# Tuning an antibody Fv against a ferredoxin-type protein

The target is a bacterial 2Fe-2S ferredoxin-type domain-containing protein.

Target sequence: MAVYKVTFLPMNVTVEVDPAKFPLQEDGLPGSILDIALGNNIDLQHNCGGKCACTTCHVIVRSAAENLSKMEEDEEDRLDTAEGLTLHSRLGCQAVVGGDVVVEIPPSGRGGHKAPD

Starting Fv, numbered sequentially along each chain: VH: EVQLQESGPSLVKPSQTLSLTCSVTGDSSSSNFWSWIRKFPGNKLEYMGYIFLKRLITYHPSLKSRISITRDTSKNQHYLQLSSVTTEDTATYYCANGLLAYWGEGTLVTVSA VL: DIVLTQSPATLSVTPGDSVSLSCRASQSVIDFLHWYQQKSHESPRLLIKYASTLASGIPSRFSGSGSGTDFTLSINSVETEDFGMYFCQQDDDTLITFGGGTKLEIK

A model of the two together, with the target as the first chain:
């Protein structure tokens, strides 16, 4: 039985997930970083409900980016508008986990920050 | 399978602009990272710059005033322009795609009077 | 700029030897450190990605280790096809940089 270890930074929390049990929650693609975060009580913003219509689920991949699903054109177009875009950025609602991976949730994606506009 | 091919002049005179094209063929539907690298005589590599997605563009600081990297997604091509070249710009130029998993064959460009 | 310092500059070995190549970063790059091989008249080839993950199609005699600032590429039982240049490259920062290279040559 293959389980994946997904680590969320900066909180340094590792969760083990079984792909046979995806989806864990209703928001984001089944097995996405967002699905897993919500299923394990990790705070990740998702203002559009995980529908690839915002960038608040923006995460930065810190290890094993190859274990995430291929970025599709809709994710590319939306992600290009993200604040703090990096070479390792993904939308957490779209990036489906297929192996062990480490992601960082930037300050804008964590609750408890002030929400400037 | 993704294939990359550089094209352009092999000889450029000092003070001119070096213009190169990278043509990408094969299955590149997820390609969102386009870059140029050069190898100097003496086996030194320099990452010249890249475009990630549409707006994340970064150039090597020493080239910033003379370099332009652009893309045409409808043609699956990306382009390098390097202005005001000198003999120190003599190098083999490579285009690359993805996280440098796919490299072109390279093209030697000589800058000589 | 993140400076990558590779050592040694040249490594002379006999086929069958096991070797280690060093790459040291001027600041932490976490595991955003990749290794390439380049033989004469060829394009660079990705060997190791993310410090330790073997790239597709690369023989298992190649391995990578390290994190942060100190990284090692290891070749167990060097084969004649392995001679050439080896480069490390980081992409943790928005400015991507290469190391100066190590030449692996036959003794």

Every structure and outcome here is a computed prediction, presumably a sensible guess but never a measurement.

## The heavy-chain loops around D80 and L87

Trial 1. With H: and L: marking the binder's heavy and light chains, and target residues left unprefixed, what do H:S30Y, H:R55V and L:F32Q do?

Result: The variant scores below the starting design, which remains the current lead. H:R55 hydrogen-bonds to the backbone of D80 and A82 and lies against L85, whereas the short valine only rests on D80. L:Q32 loosens the phenylalanine's fit against R62 and H88, and H:Y30 merely grazes E66. Either loss could be responsible.

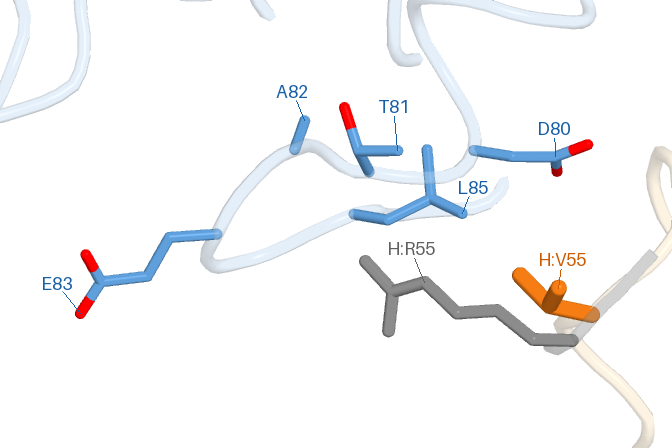
H:R55V is shown near D80, A82 and L85, with the old side chain gray, the new one orange and target residues blue. These views use one predicted model apiece and draw its polar contacts as dashes; the text goes by what most predictions agree on, which may be fewer bonds.

Trial 2. How does the design respond to H:S29D, H:S30D and H:F52N?

Result: It scores far below the current lead, with no reliable pose. Beforehand, H:F52 covers T86 and L87, and H:S29 hydrogen-bonds to K70. Removing a nonpolar ring and adding negative charge near an acidic target are both plausible causes.

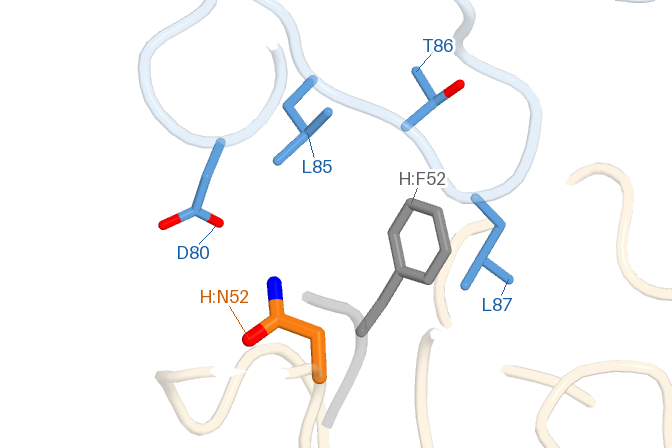
H:F52N is laid onto the earlier pose beside L85, T86 and L87.

Trial 3. What happens with H:F33L, H:Y50K and L:I96T?

Result: This combination scores far below the current lead and cannot be placed confidently on the target. All three original side chains press against L87, so changing them together probably dismantles the hydrophobic pocket around that leucine.

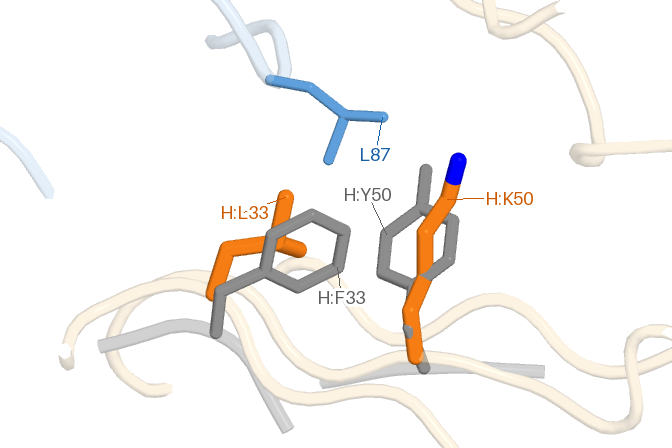
H:Y50K and H:F33L are shown around L87.

## From R62 across L87 to E76

Trial 4. Where do L:D31N, L:D92S and L:I96T leave the design?

Result: It scores about level with the current lead, and the replacements are not kept. L:N31 trades a hydrogen bond to S63 for bonding to R62, L:S92 skims T86, and H:K54 gains a salt bridge to E73. Meanwhile L:T96 hardly reaches L87, and H:F52 loses its packing on T86 and L87. Gains and losses may cancel.

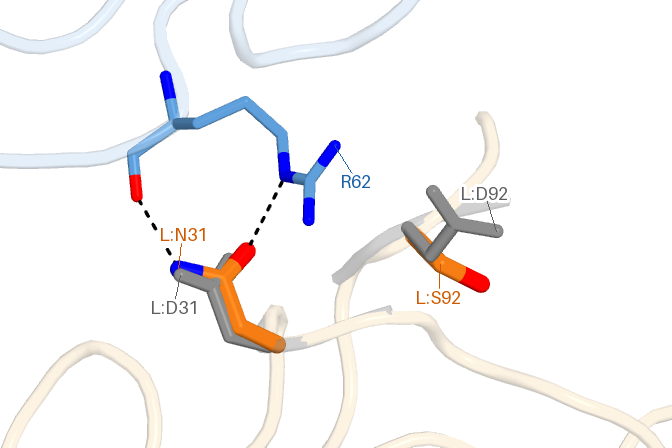
L:D31N and L:D92S appear near R62, with the old binder laid onto the new pose.

Trial 5. What follows from H:F33N, H:F52I and L:D31F?

Result: The design scores far below the current lead, and its pose is uncertain. The replacements remove aromatic rings from beside L87, along with the aspartate that hydrogen-bonds to S63. A disrupted L87 pocket is again a reasonable guess.

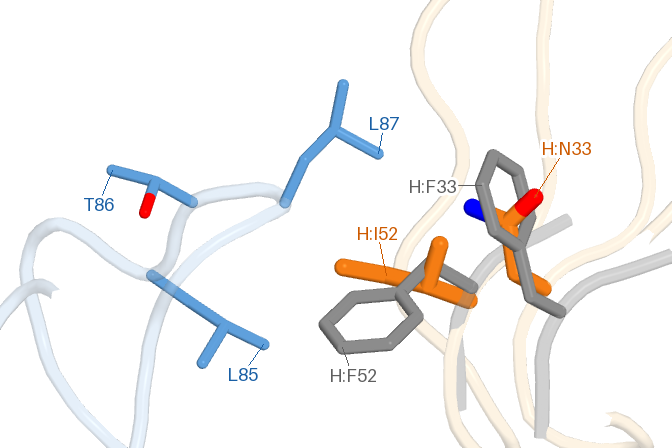
H:F52I and H:F33N are shown with L85, T86 and L87.

Trial 6. How do H:N32F, L:F32L and L:D91S fare?

Result: Together they score below the current lead. H:F32 lies against M71 and E76 but cannot make the asparagine's hydrogen bond to E76, although H:S31 supplies one. L:L32 gives up R62 and only brushes H88, while L:S91 preserves the backbone bond to H88. As in trial 1, losing the light-chain ring may matter.

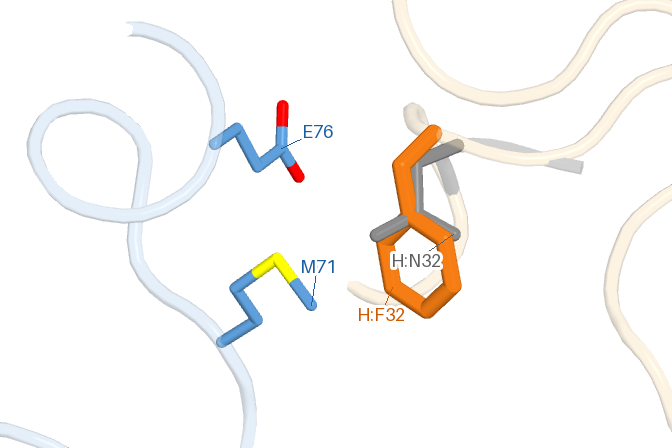
H:N32F is shown beside M71 and E76.

Trial 7. What is the effect of H:S29K, H:F33R and H:A101E?

Result: The variant scores above the current lead and takes its place. H:R33 still rests against L87, presumably through the hydrocarbon stretch of arginine, so a ring is not essential here. H:K29 loses the serine's bond to K70, and neither it nor H:E101 makes steady contact. L:Y50 gains packing on E66 as L:K49 loses its salt bridge there. Positive charge in the first heavy-chain loop may suit the acidic target, but the contacts do not clearly explain the gain.

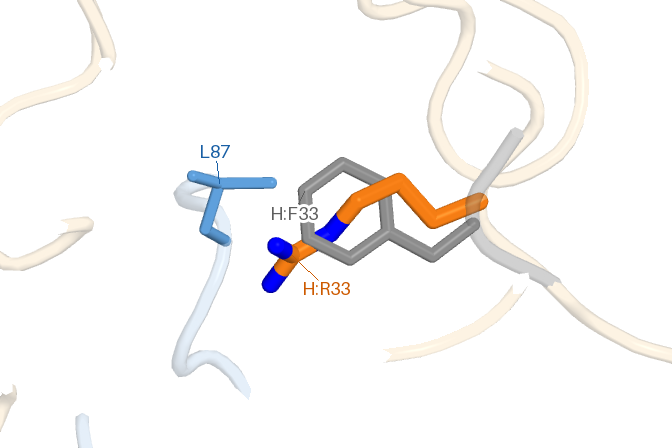
H:F33R is shown next to L87.

## The second heavy-chain loop and its light-chain partners

Trial 8. What comes of H:R55K, L:Y50R and L:I96Q?

Result: This set scores far below the current lead. H:K55 keeps the charge and the bonding to D80 but misses A82 and L85, suggesting that arginine's reach and broad tip matter. L:R50 forms a salt bridge with E66 in place of the tyrosine's packing on A65 and E66, and polar L:Q96 scarcely meets L87. Each site loses close contact, so the cost may be shared.

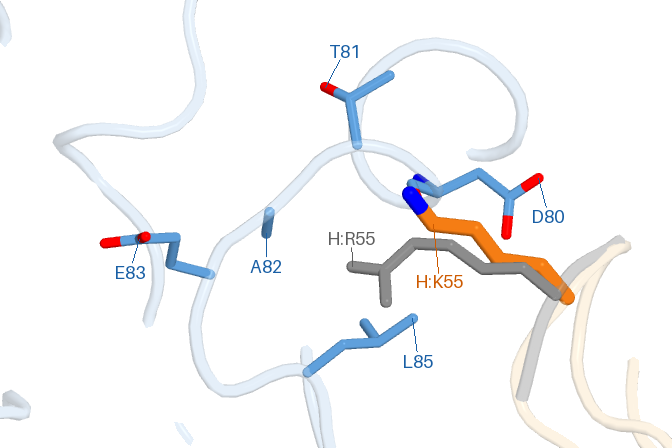
H:R55K is shown with D80, A82 and L85.

Trial 9. How does a variant with H:S30R, H:K54N and L:D91S compare?

Result: It scores far below the current lead. Neutral H:N54 hydrogen-bonds to D80 but forfeits the lysine's salt bridge to D77, and neighbouring H:R55 loses its backbone bond to D80. H:R30 settles against K70, bringing like charges together, while L:S91 still bonds to H88. Poorer charge matching is a possible explanation.

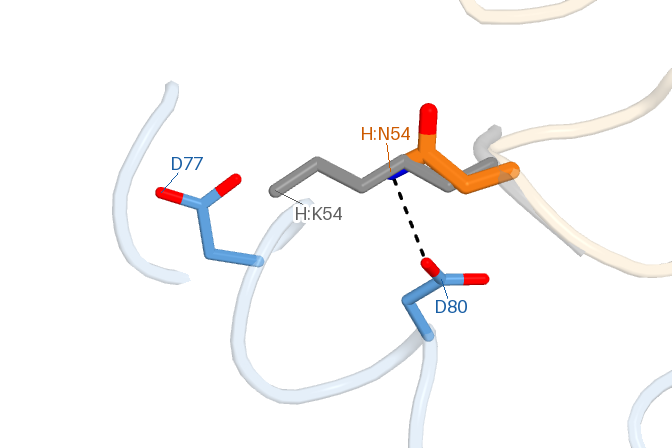
H:K54N is shown beside D77 and D80.

Trial 10. What if the replacements are H:F52I, H:R55Y and L:I96V?

Result: The variant scores far below the current lead, and no dependable pose emerges. H:F52 and L:I96, both originally against L87, stay hydrophobic but shrink, and the arginine that bonds to D80 and A82 is gone. The pocket may need a particular shape, though H:R55Y could equally account for the drop.

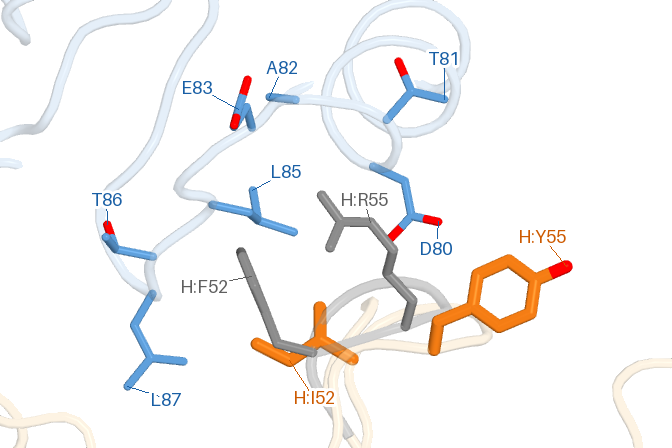
H:R55Y and H:F52I are laid onto the earlier pose near D80, A82, T86 and L87.

Trial 11. Where do H:L53S, L:F32L and L:D93E take the design?

Result: It scores far below the current lead, without a trustworthy pose. H:L53 normally nestles among E76, L79, D80 and L85, a space that small, polar serine is unlikely to fill. The ring facing R62 and H88 also disappears. L:D93 has only a glancing contact with L87 to lose.

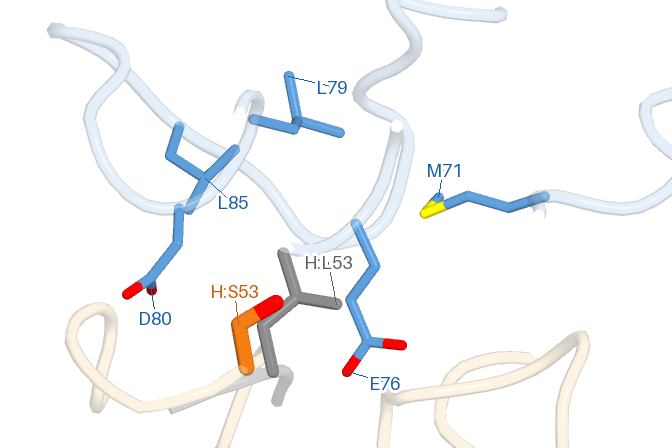
H:L53S is shown among E76, L79, D80 and L85.

## The R62 to E66 stretch and the rim around L87

Trial 12. What do L:D31L, L:Y50R and L:T53S bring?

Result: They score far below the current lead. L:L31 loses the hydrogen bond to S63, and L:S53 loses the one to E66. L:R50 moves its packing to S63 and A64 and forms a salt bridge with E66, as does L:K49, while L:D92 pairs with R62. As in trial 8, new charge pairing apparently cannot make up for the original fit.

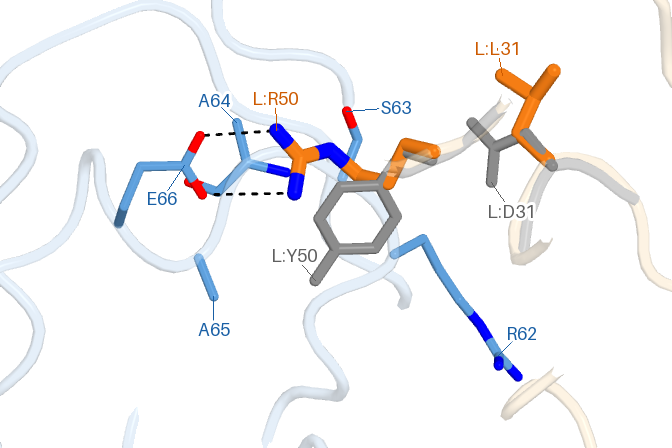
L:Y50R and L:D31L appear along R62 to E66, with the old binder laid onto the new pose.

Trial 13. How do L:D31N, L:D92S and L:T94S work out?

Result: The design scores above the current lead, and all three are carried forward. L:N31 leaves S63 to hydrogen-bond with the side chain and backbone of R62, while neither serine makes steady contact. H:K54 gains a salt bridge to E73 and H:L53 reaches M71, though H:K54 and H:R55 lose backbone bonds to D80. Keeping L:I96 may explain the contrast with trial 4, but the variants differ elsewhere too.

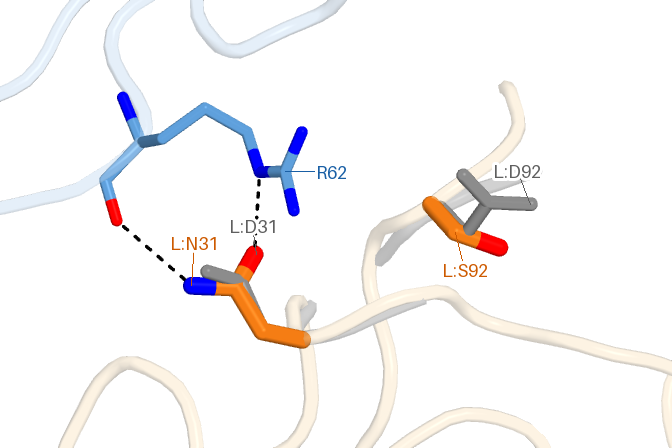
L:D31N and L:D92S are shown by R62, with the old binder superposed on the new pose.

Trial 14. What changes with H:F52Y, H:K54A and L:I30F?

Result: This variant scores below the current lead, and its pose shifts. H:Y52 adds a hydrogen bond to the L87 backbone but leaves L85, and H:R33 slips off L87. L:F30 rests against R62. H:A54 bonds to D80 through its backbone but lacks the salt bridges to E73 and D77, a likely cost that echoes trial 9.

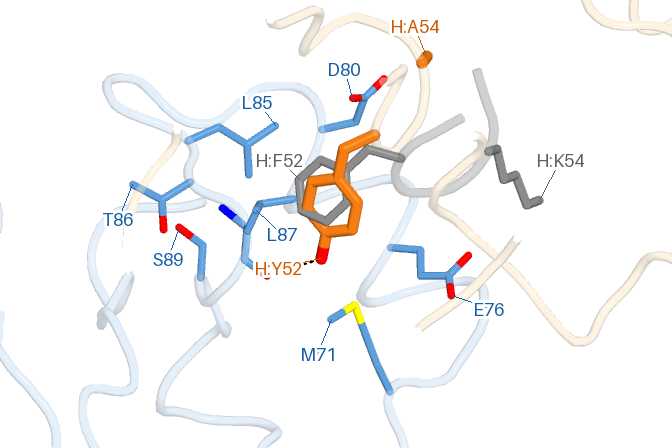
H:F52Y and H:K54A are shown with D80, L85, T86 and L87.

Trial 15. What is the outcome of H:T58V, L:N31D and L:S94E?

Result: Scoring above the current lead, this design succeeds it. L:E94 hydrogen-bonds to the L87 backbone, where serine had no steady contact. The restored L:D31 leaves R62 for the backbone of A64, and H:V58 has no steady partner. The pose shifts, so that H:K54 and H:R55 regain backbone bonds to D80 while some packing on M71, E73 and L85 is lost. The new bonding may drive the gain, but no replacement is tested alone.

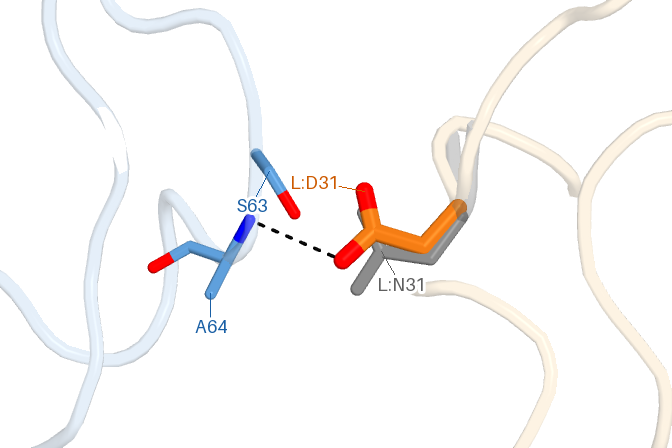
L:N31D appears near S63 and A64, with the old binder laid onto the new pose.

## The surface around L85 and H88

Trial 16. How does the design take H:L53N, L:F32M and L:D91P?

Result: It scores far below the current lead, in an altered pose. H:N53 hydrogen-bonds to D80 but abandons L79 and L85, which, together with trial 11, suggests that this site prefers a nonpolar side chain. L:M32 exchanges H88 for S63, although L:P91 keeps the backbone bond to H88 and leans against it. H:R55 loses its backbone bond to D80, and L:D31 its bond to A64.

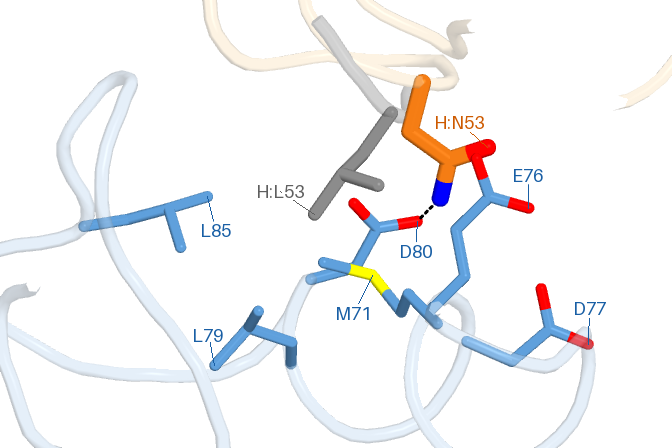
H:L53N is shown amid E76, L79, D80 and L85.

Trial 17. What about H:K29Y, H:L56I and L:D91N?

Result: The combination scores far below the current lead. H:K29 by now forms a salt bridge with E73, which tyrosine gives up for a faint touch on K70. H:I56 packs against L85 instead of T86, and L:N91 retains the backbone bond to H88. The lost charge pair may contribute, but these modest changes do not fully explain so large a drop.

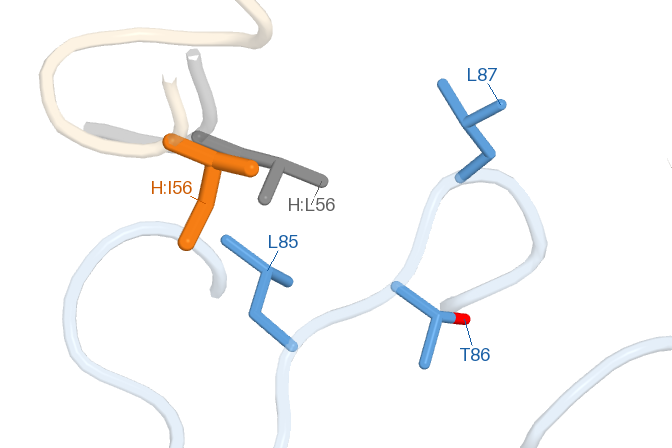
H:L56I is shown beside L85, T86 and L87.

## The whole interface

The best design comes from trial 15. It scores far above the start, with a confidently predicted interface, and carries H:S29K, H:F33R, H:T58V, H:A101E, L:D92S and L:T94E.

Final sequence: VH: EVQLQESGPSLVKPSQTLSLTCSVTGDSKSSNRWSWIRKFPGNKLEYMGYIFLKRLIVYHPSLKSRISITRDTSKNQHYLQLSSVTTEDTATYYCANGLLEYWGEGTLVTVSA VL: DIVLTQSPATLSVTPGDSVSLSCRASQSVIDFLHWYQQKSHESPRLLIKYASTLASGIPSRFSGSGSGTDFTLSINSVETEDFGMYFCQQDSDELITFGGGTKLEIK

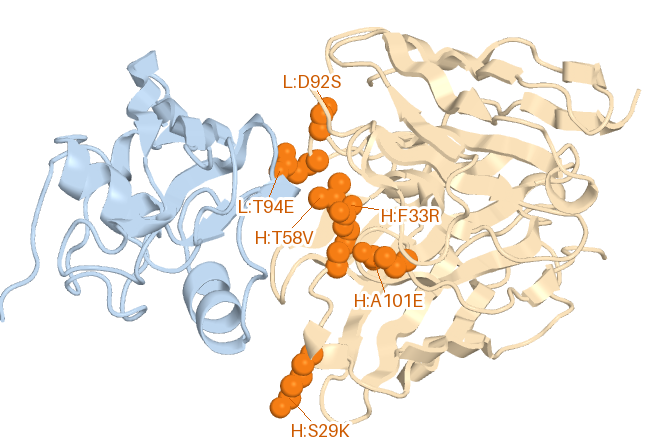
The final complex shows the target in pale blue, the binder in pale orange and side chains that differ from the start as orange spheres.

Because the replacements come in groups, preferences at single positions are inferences. The predictions favor enclosing L87 with aromatic H:Y50 and H:F52, nonpolar L:I96 and the long side chain of H:R33. At the rim, H:L56 covers T86, L:E94 bonds to the L87 backbone, and L:D91 bonds through its own backbone to H88.

Along the acidic stretch from E73 to D80, they favor positive H:K29 and H:K54, arginine specifically at H:R55, and hydrogen-bonding H:N32, with hydrophobic H:L53 reaching L79 and L85. On the light chain, they favor rings at L:F32, against R62 and H88, and at L:Y50, against A65 and E66. Small hydrogen-bonding residues complete that side: L:T53 and either L:D31 or L:N31.

The changes to avoid, by these predictions, are shrinking H:F52, stripping several walls of the L87 pocket at once, making H:L53 polar, removing positive charge opposite the acidic stretch, and replacing the light-chain rings, even in exchange for a salt bridge.